A phenylalanine on a helix is the landmark of this site on the DUF5615 domain-containing protein from Leptospira. Around it lie a proline, small polar residues and several acidic side chains.

Target sequence: MLLYDANLSPNLVEHLSDIFPNSKHVFSLGIQSSDELIWEKAYEKKLIIVTKDNDFNKILEKKGFPPKIIQIKRGNCSTSSVVTLLKENCETIIAFTKNPEAGILFLV

Starting nanobody: QLQLVESGGGLVQAGGSLRLSCTASGSALAMGWFRQGPGKEREFVAYIVVSTGRAYYADSVKGRFTISRDNAKNTLYLQMNSLKSEDTAVYYCAALYEESPSKIVWGKGTRVTVSS

Structure prediction before any mutation:
Amino acid sequence: MLLYDANLSPNLVEHLSDIFPNSKHVFSLGIQSSDELIWEKAYEKKLIIVTKDNDFNKILEKKGFPPKIIQIKRGNCSTSSVVTLLKENCETIIAFTKNPEAGILFLV
Amino acid sequence: QLQLVESGGGLVQAGGSLRLSCTASGSALAMGWFRQGPGKEREFVAYIVVSTGRAYYADSVKGRFTISRDNAKNTLYLQMNSLKSEDTAVYYCAALYEESPSKIVWGKGTRVTVSS
């Protein structure tokens, strides 16, 4: 299950519900959106963080995973572009979620 | 300039109903309601995705609360039915905008008190 950061559209929950059901957007967490609190909530709920920025990399280096991070590095980040990117990489993402040695995945 | 103005709170007997309103200035991606009860952390109640109108609810309020939005007035509503004493809280309107540094914008809150 994925947790979409605030820099991604909350529409992703519905648009990707066929392949990533039960995913959430950080808006439903109701916190002040600090990266530390988002990281802790993702750990508690066993979610994988999806984000466009690199702020979670420092937390990952300090605390390790879980939670795992998927960082989108594509320049054009329209909602439809993000949907396409995640669907095209669905098998890679699934393999990443099951890999006990990998904590971050970059999608370009 | 983004502003969220809540209204509609008050005192109501258990089993009763209230309707909260929140008027926004500007366009949001999502709008929602959160609440903070006495001595508790702020918790999610409901949100609506502006572009699709799809609504999401906390389990504790499903079937009793309805979130809706009037596009013409840019106003978010929360219809609260079958109120219980555990619904007593300050209710906050919140909005998610596309501006990254200000991930969530919060209203000042409106108090709901449910007496038995």
């Amino acid at each position: 299950m994925l947790l979409y950061d605030a820099n991604l559209s909350p529409n992703l929950v519905e648009h990707l519900s066929d392949i990533f059901p039960n995913s959430k957007h950080v808006f439903s967490l109701g916190i002040q959106s600090s990266d530390e609190l988002i990281w802790e909530k993702a750990y508690e709920k066993k979610l994988i963080i999806v984000t466009k920025d690199n702020d979670f990399n420092k937390i990952l280096e300090k605390k390790g995973f879980p939670p795992k991070i998927i960082q989108i590095k594509r320049g054009n980040c329209s909602t439809s572009s993000v949907v396409t990117l995640l669907k095209e990489n669905c098998e890679t993402i699934i393999a990443f979620t099951k890999n006990p040695e990998a904590g971050i995945l970059f999608l370009v | 300039q983004l502003q969220l103005v809540e209204s509609g709170g008050g005192l109501v007997q258990a089993g009763g109903s209230l309707r909260l309103s929140c008027t926004a200035s500007g366009s949001a991606l999502a709008m929602g309601w959160f609440r903070q009860g006495p001595g508790k952390e702020r918790e999610f109640v409901a949100y609506i995705v502006v572009s699709t109108g799809r609504a999401y609810y906390a389990d504790s309020v499903k079937g009793r609360f309805t979130i809706s939005r009037d596009n013409a007035k840019n106003t978010l509503y929360l219809q609260m039915n079958s109120l219980k004493s555990e619904d007593t809280a300050v209710y906050y309107c919140a909005a998610l905008y596309e501006e990254s540094p200000s991930k969530i914008v919060w209203g000042k809150g409106t108090r709901v008190t449910v007496s038995s």

Numbering runs sequentially along each chain, without an antibody scheme. All structures and binding effects here are computed predictions, not measurements.

That phenylalanine, target F27, initially touches binder A30, F34, Y47, A94, L96 and I104. Each round mutates the baseline, meaning the best binder so far, mostly in or beside its recognition loops (CDRs).

## Round 1

Q: Is there any binding penalty from R54T with P101L?

A: Yes, a predicted penalty, so the baseline stands. In CDR2, R54 forms a salt bridge with target E14, while P101 in CDR3 has no stable partner. Threonine cannot keep that bridge, but the variant cannot be placed reliably on the target, leaving the cause open.

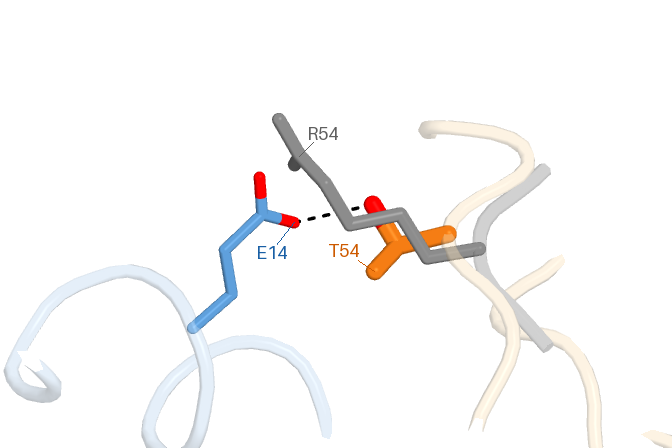
R54T near target E14, with the old side chain gray, the new one orange and target residues blue. Dashes in these pictures mark polar contacts in a single prediction; some don't hold up in repeat predictions, and the text doesn't count them.

## Round 2

Q: How would you characterise the effect of A30I, L96Q, P101L and S102R?

A: Favourable: predicted binding improves, and all four enter the baseline. Where S102 had no stable contact, R102 forms salt bridges with target D5, D35 and D53, touches A6, S33 and I38, and hydrogen-bonds to S33 through its backbone. A positive charge among acids plausibly helps, though no mutation is tested alone.

L101 reaches target N7, I30 keeps target P10 and F27, and Q96 keeps only F27. Binder S51 loses its hydrogen bond to target N11.

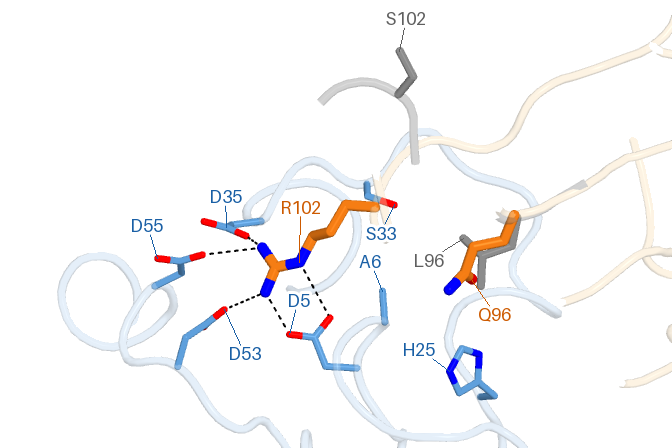
S102R and L96Q, with the old binder laid onto the new pose, near target D5, S33, D35 and D53.

## Round 3

Q: Are R54K and I104Y likely to reinforce the interaction?

A: No, predicted binding stays about the same, and neither is kept. K54 still touches target E14 but loses the salt bridge. In CDR3, Y104 keeps target F27, trades G30 for Q32, and hydrogen-bonds to Q32 and the F27 backbone. Binder R102 loses some contact with target S33, so gains and losses may cancel.

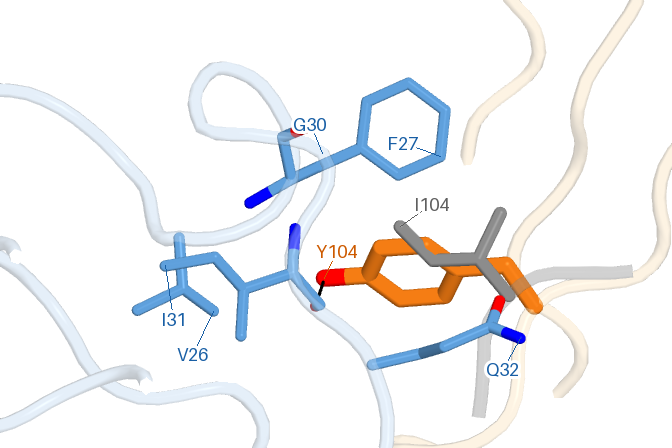
I104Y beside target V26, F27, G30 and Q32.

## Round 4

Q: Do G32I and A94Y carry a binding penalty?

A: Yes, a large predicted one, and both are dropped. G32, just after CDR1, and A94, at the base of CDR3, only graze target F27. The variant has no dependable pose; bulky replacements may crowd the space that ring occupies.

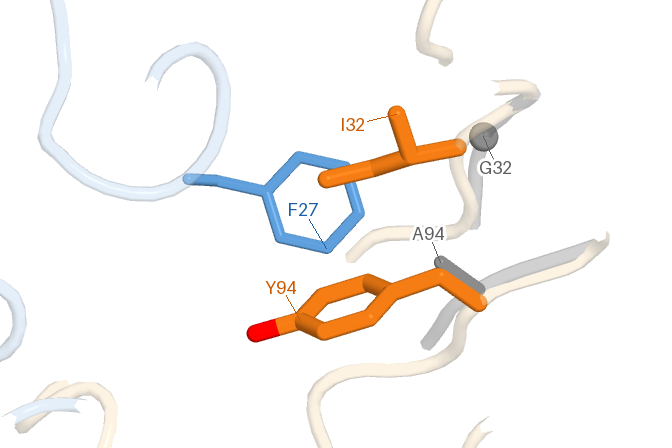
A94Y and G32I, laid onto the earlier design's pose, near target F27.

## Round 5

Q: What effect do V49L and A95Y have on binding?

A: An unfavourable one: predicted binding suffers, and the baseline stays. L49 in CDR2 rests on target P10 as valine did, and Y95 brushes target F27 as alanine did. Binder Y56 loses contact with target V13, perhaps through a small shift, but the contacts explain little more.

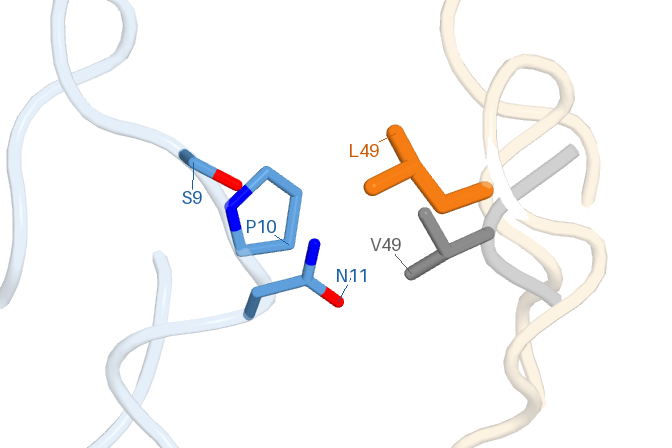
V49L beside target S9, P10 and N11.

## Round 6

Q: Should we expect I30Y and M31Y to reinforce the interaction?

A: No, they are predicted to undermine it badly and are discarded. In the baseline's CDR1, I30 lies against target P10 and F27, while neighbouring M31 hardly reaches F27. No convincing complex emerges, possibly because the tyrosine rings need more room than these positions offer.

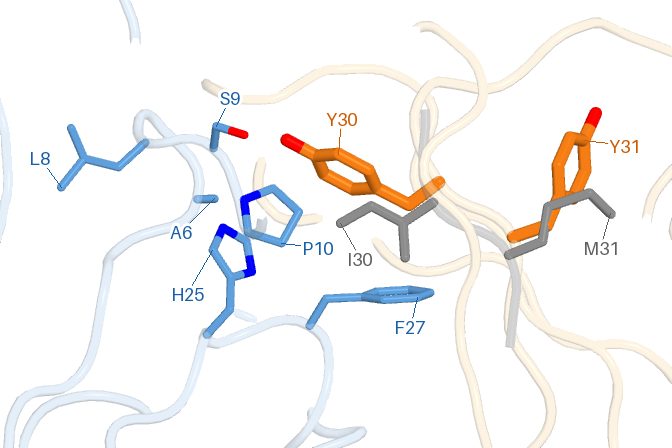
I30Y and M31Y near target P10, H25 and F27.

## Round 7

Q: Is there a binding cost to G32K with R102Y?

A: Yes, a heavy predicted cost, so neither is kept. Tyrosine lacks the charge that pairs R102 with target D5, D35 and D53, and lysine puts a long, charged chain where glycine skims target F27. Either could explain why the variant finds no reliable placement.

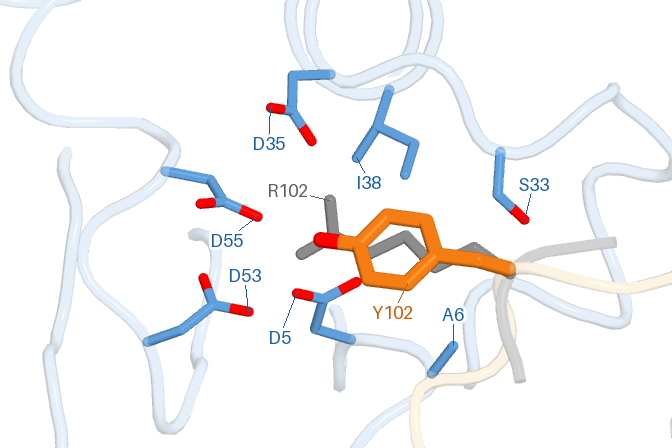
R102Y, laid onto the earlier design's pose, among target D5, D35, D53 and D55.

## Round 8

Q: How would you describe the effect of Y47I, Y56F, R102N and I104Q?

A: Very unfavourable: predicted binding falls sharply, and the baseline holds. Flanking CDR2, Y47 covers target P10 and F27, and Y56 covers target V13 and E14. The mutations remove a ring at 47, a hydroxyl at 56, the charge at 102 and a nonpolar partner for F27 at 104. No trustworthy pose results, and the blame cannot be divided.

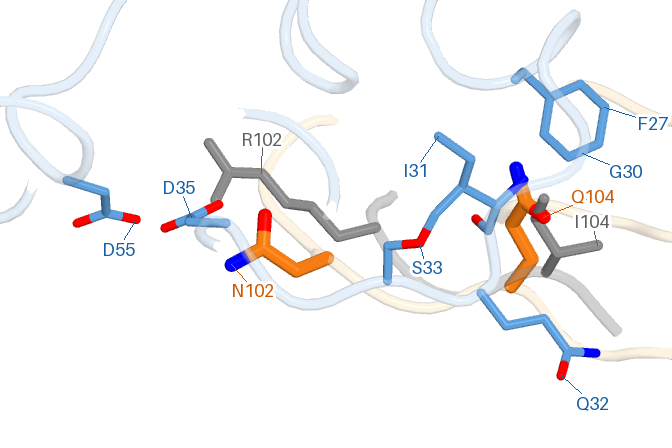
R102N and I104Q near target F27, G30, S33 and D35.

## Round 9

Q: Is the interaction likely to be reinforced by Y47F, Y56R, A95V and I104R?

A: No, it is predicted to be far weaker, and the set is dropped. Arginines replace Y56, against target V13 and E14, and I104, against target F27 and G30. Charge may suit these packing positions poorly. However, the variant's placement is uncertain, and the milder changes at 47 and 95, near F27, could contribute.

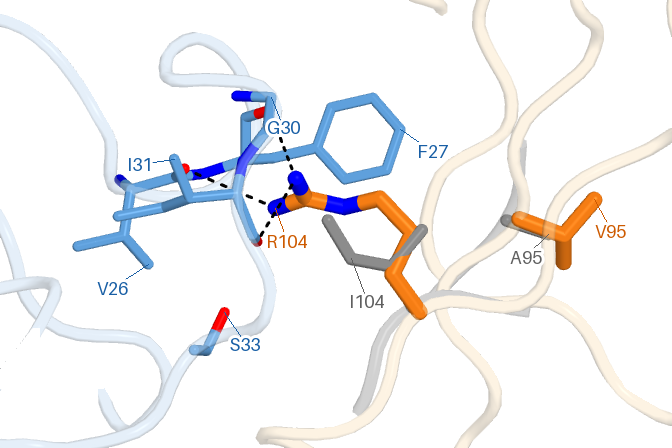
I104R and A95V near target V26, F27 and G30.

## Round 10

Q: Any binding penalty from R54T with I104F?

A: None; the prediction is a bonus, and both join the baseline. T54 gives up the salt bridge to target E14, which therefore looks dispensable here. F104 lies against target V26 and F27, where isoleucine met F27 and G30, and its flat, nonpolar ring plausibly suits that patch. Binder A94 also regains F27, and binder Q96 hydrogen-bonds to the backbone of target A6.

Both round 1 mutations are now in the baseline, suggesting that their effect depends on the surrounding sequence.

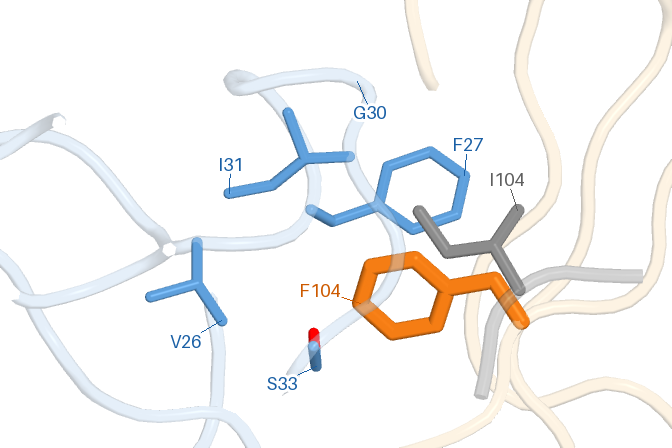
I104F beside target V26, F27, G30 and S33.

## Round 11

Q: How would you characterise the effect of L29A and Y97D?

A: Favourable: modelled binding improves, and both carry forward. Neither position, in CDR1 and CDR3 respectively, holds a lasting target contact before or after. Elsewhere, binder Y56 gains a hydrogen bond to target N11 and binder F104 reaches target S33, while binder R102 loses S33 and binder L101 loses target A6. The benefit may be indirect; the contacts do not clearly explain it.

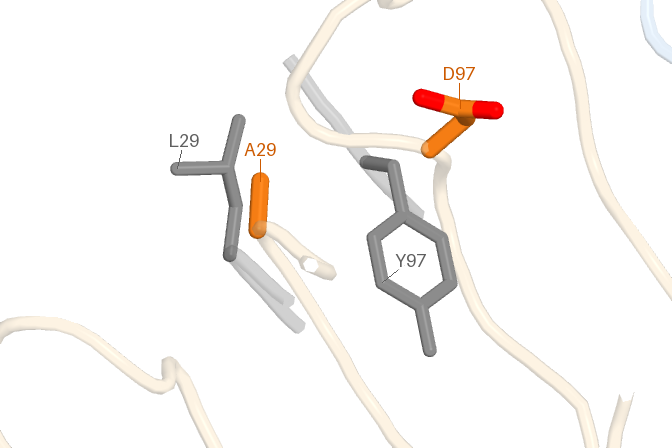
L29A and Y97D, with no target residue close enough to draw.

## Round 12

Q: Are V49W and R102Y likely to strengthen the interaction?

A: No, they are predicted to weaken it greatly, and the baseline stays. Tryptophan is much larger than the valine touching target P10, and tyrosine again removes the charge facing target D5, D35 and D53. No reliable complex is found. Suspicion of losing R102 grows, though crowding at 49 could also account for it.

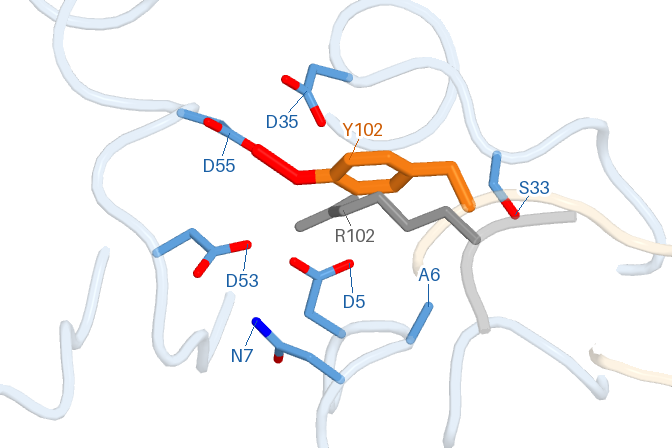
R102Y among target D5, D35, D53 and D55.

## Round 13

Q: Does binding pay a penalty for Y56Q and L101S?

A: Yes, a steep predicted one, so both are set aside. Y56 hydrogen-bonds to target N11 and the P10 backbone while leaning on V13 and E14; Q56 keeps only V13. L101 rests on target N7, whereas the smaller S101 merely grazes A6 and N7. Lost reach and surface probably matter, and new contacts, including a hydrogen bond from binder T52 to target N11, do not compensate.

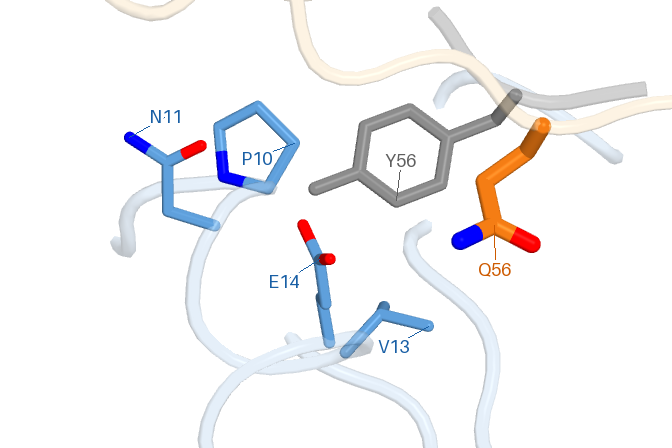
Y56Q beside target P10, N11, V13 and E14.

## Round 14

Q: What is the effect of I30N and A95F on binding?

A: Strongly unfavourable in the prediction, and neither is retained. Asparagine puts a polar amide where I30 meets the nonpolar rings of target P10 and F27. Phenylalanine adds bulk where A95 scarcely touches F27. Either might disturb the fit, but there is no dependable pose to inspect.

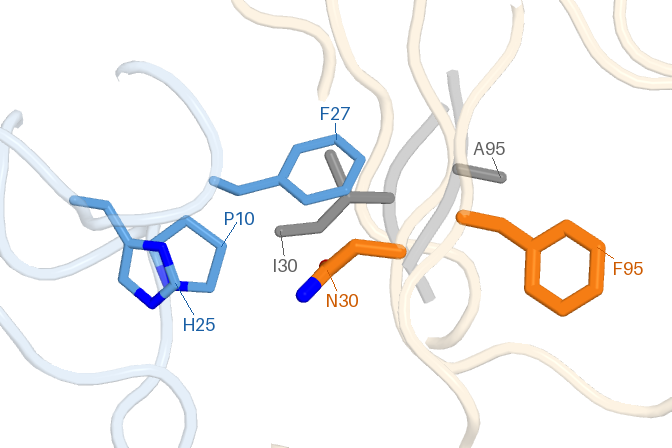
I30N and A95F near target P10, H25 and F27.

## Round 15

Q: Would V49Y, Y56D, Q96F and F104L be expected to reinforce the interaction?

A: No, they are predicted to undermine it severely, leaving the baseline unchanged. Y49 adds bulk by target P10, and D56 brings negative charge near target E14. F96 lacks glutamine's hydrogen-bonding amide near target A6, and L104 removes the ring against target V26 and F27. The binder's placement becomes uncertain, and no single cause can be isolated.

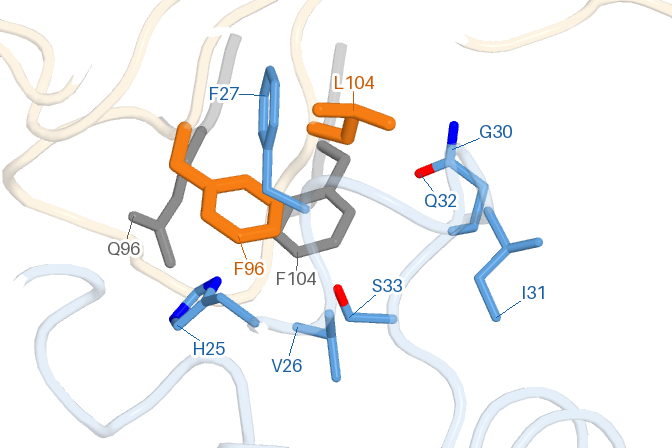
F104L and Q96F near target H25, V26, F27 and S33.

## Round 16

Q: Is there any binding penalty from V49I with F104P?

A: Yes, a large predicted penalty, and both are dropped. Isoleucine slightly enlarges the side chain on target P10. Proline removes the aromatic ring spanning target A6, V26, F27 and S33, and constrains the CDR3 backbone. That is the more drastic chemistry, but the mutations come together and yield no reliable pose, so either may contribute.

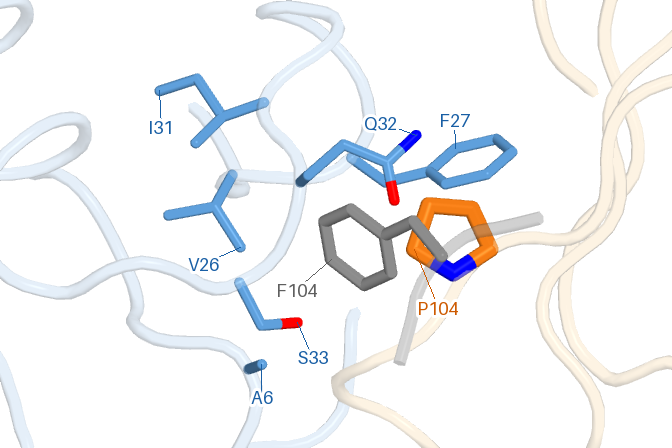
F104P beside target A6, V26, F27 and S33.

## What the target wants

The best design comes from round 11 and carries L29A, A30I, R54T, L96Q, Y97D, P101L, S102R and I104F. It is predicted to bind far better than the start, with moderate confidence in the modelled interface.

Final sequence: QLQLVESGGGLVQAGGSLRLSCTASGSAAIMGWFRQGPGKEREFVAYIVVSTGTAYYADSVKGRFTISRDNAKNTLYLQMNSLKSEDTAVYYCAAQDEESLRKFVWGKGTRVTVSS

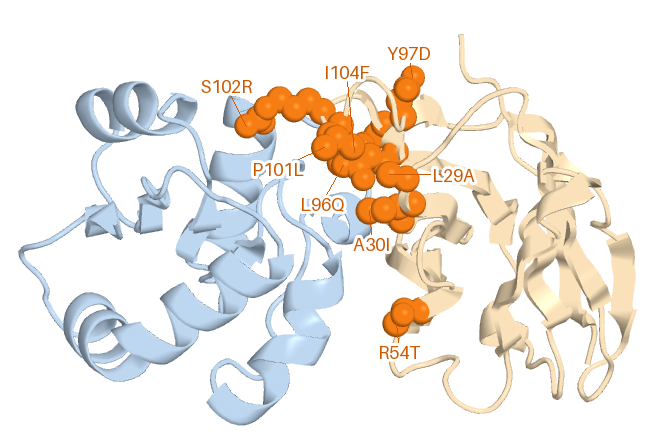
The final complex, with the target pale blue, the binder pale orange and side chains that differ from the start as orange spheres.

The predictions favour a largely nonpolar, aromatic cradle for target F27 and P10, built from binder I30, F34, Y47, V49 and F104. Around it they favour arginine at binder 102 facing target D5, D35 and D53, tyrosine at 56 along the target helix from P10 to E14, glutamine at 96 by the target A6 backbone, and leucine at 101 against target N7. A salt bridge from binder 54 appears optional.

Because the mutations come in groups, each preference is an inference. On that basis, the predictions favour keeping binder 32, 94 and 95 small and 49 no larger than valine. They argue against tyrosine or asparagine at 30, replacing Y56, removing the charge at 102, and putting glutamine, arginine, leucine or proline at 104.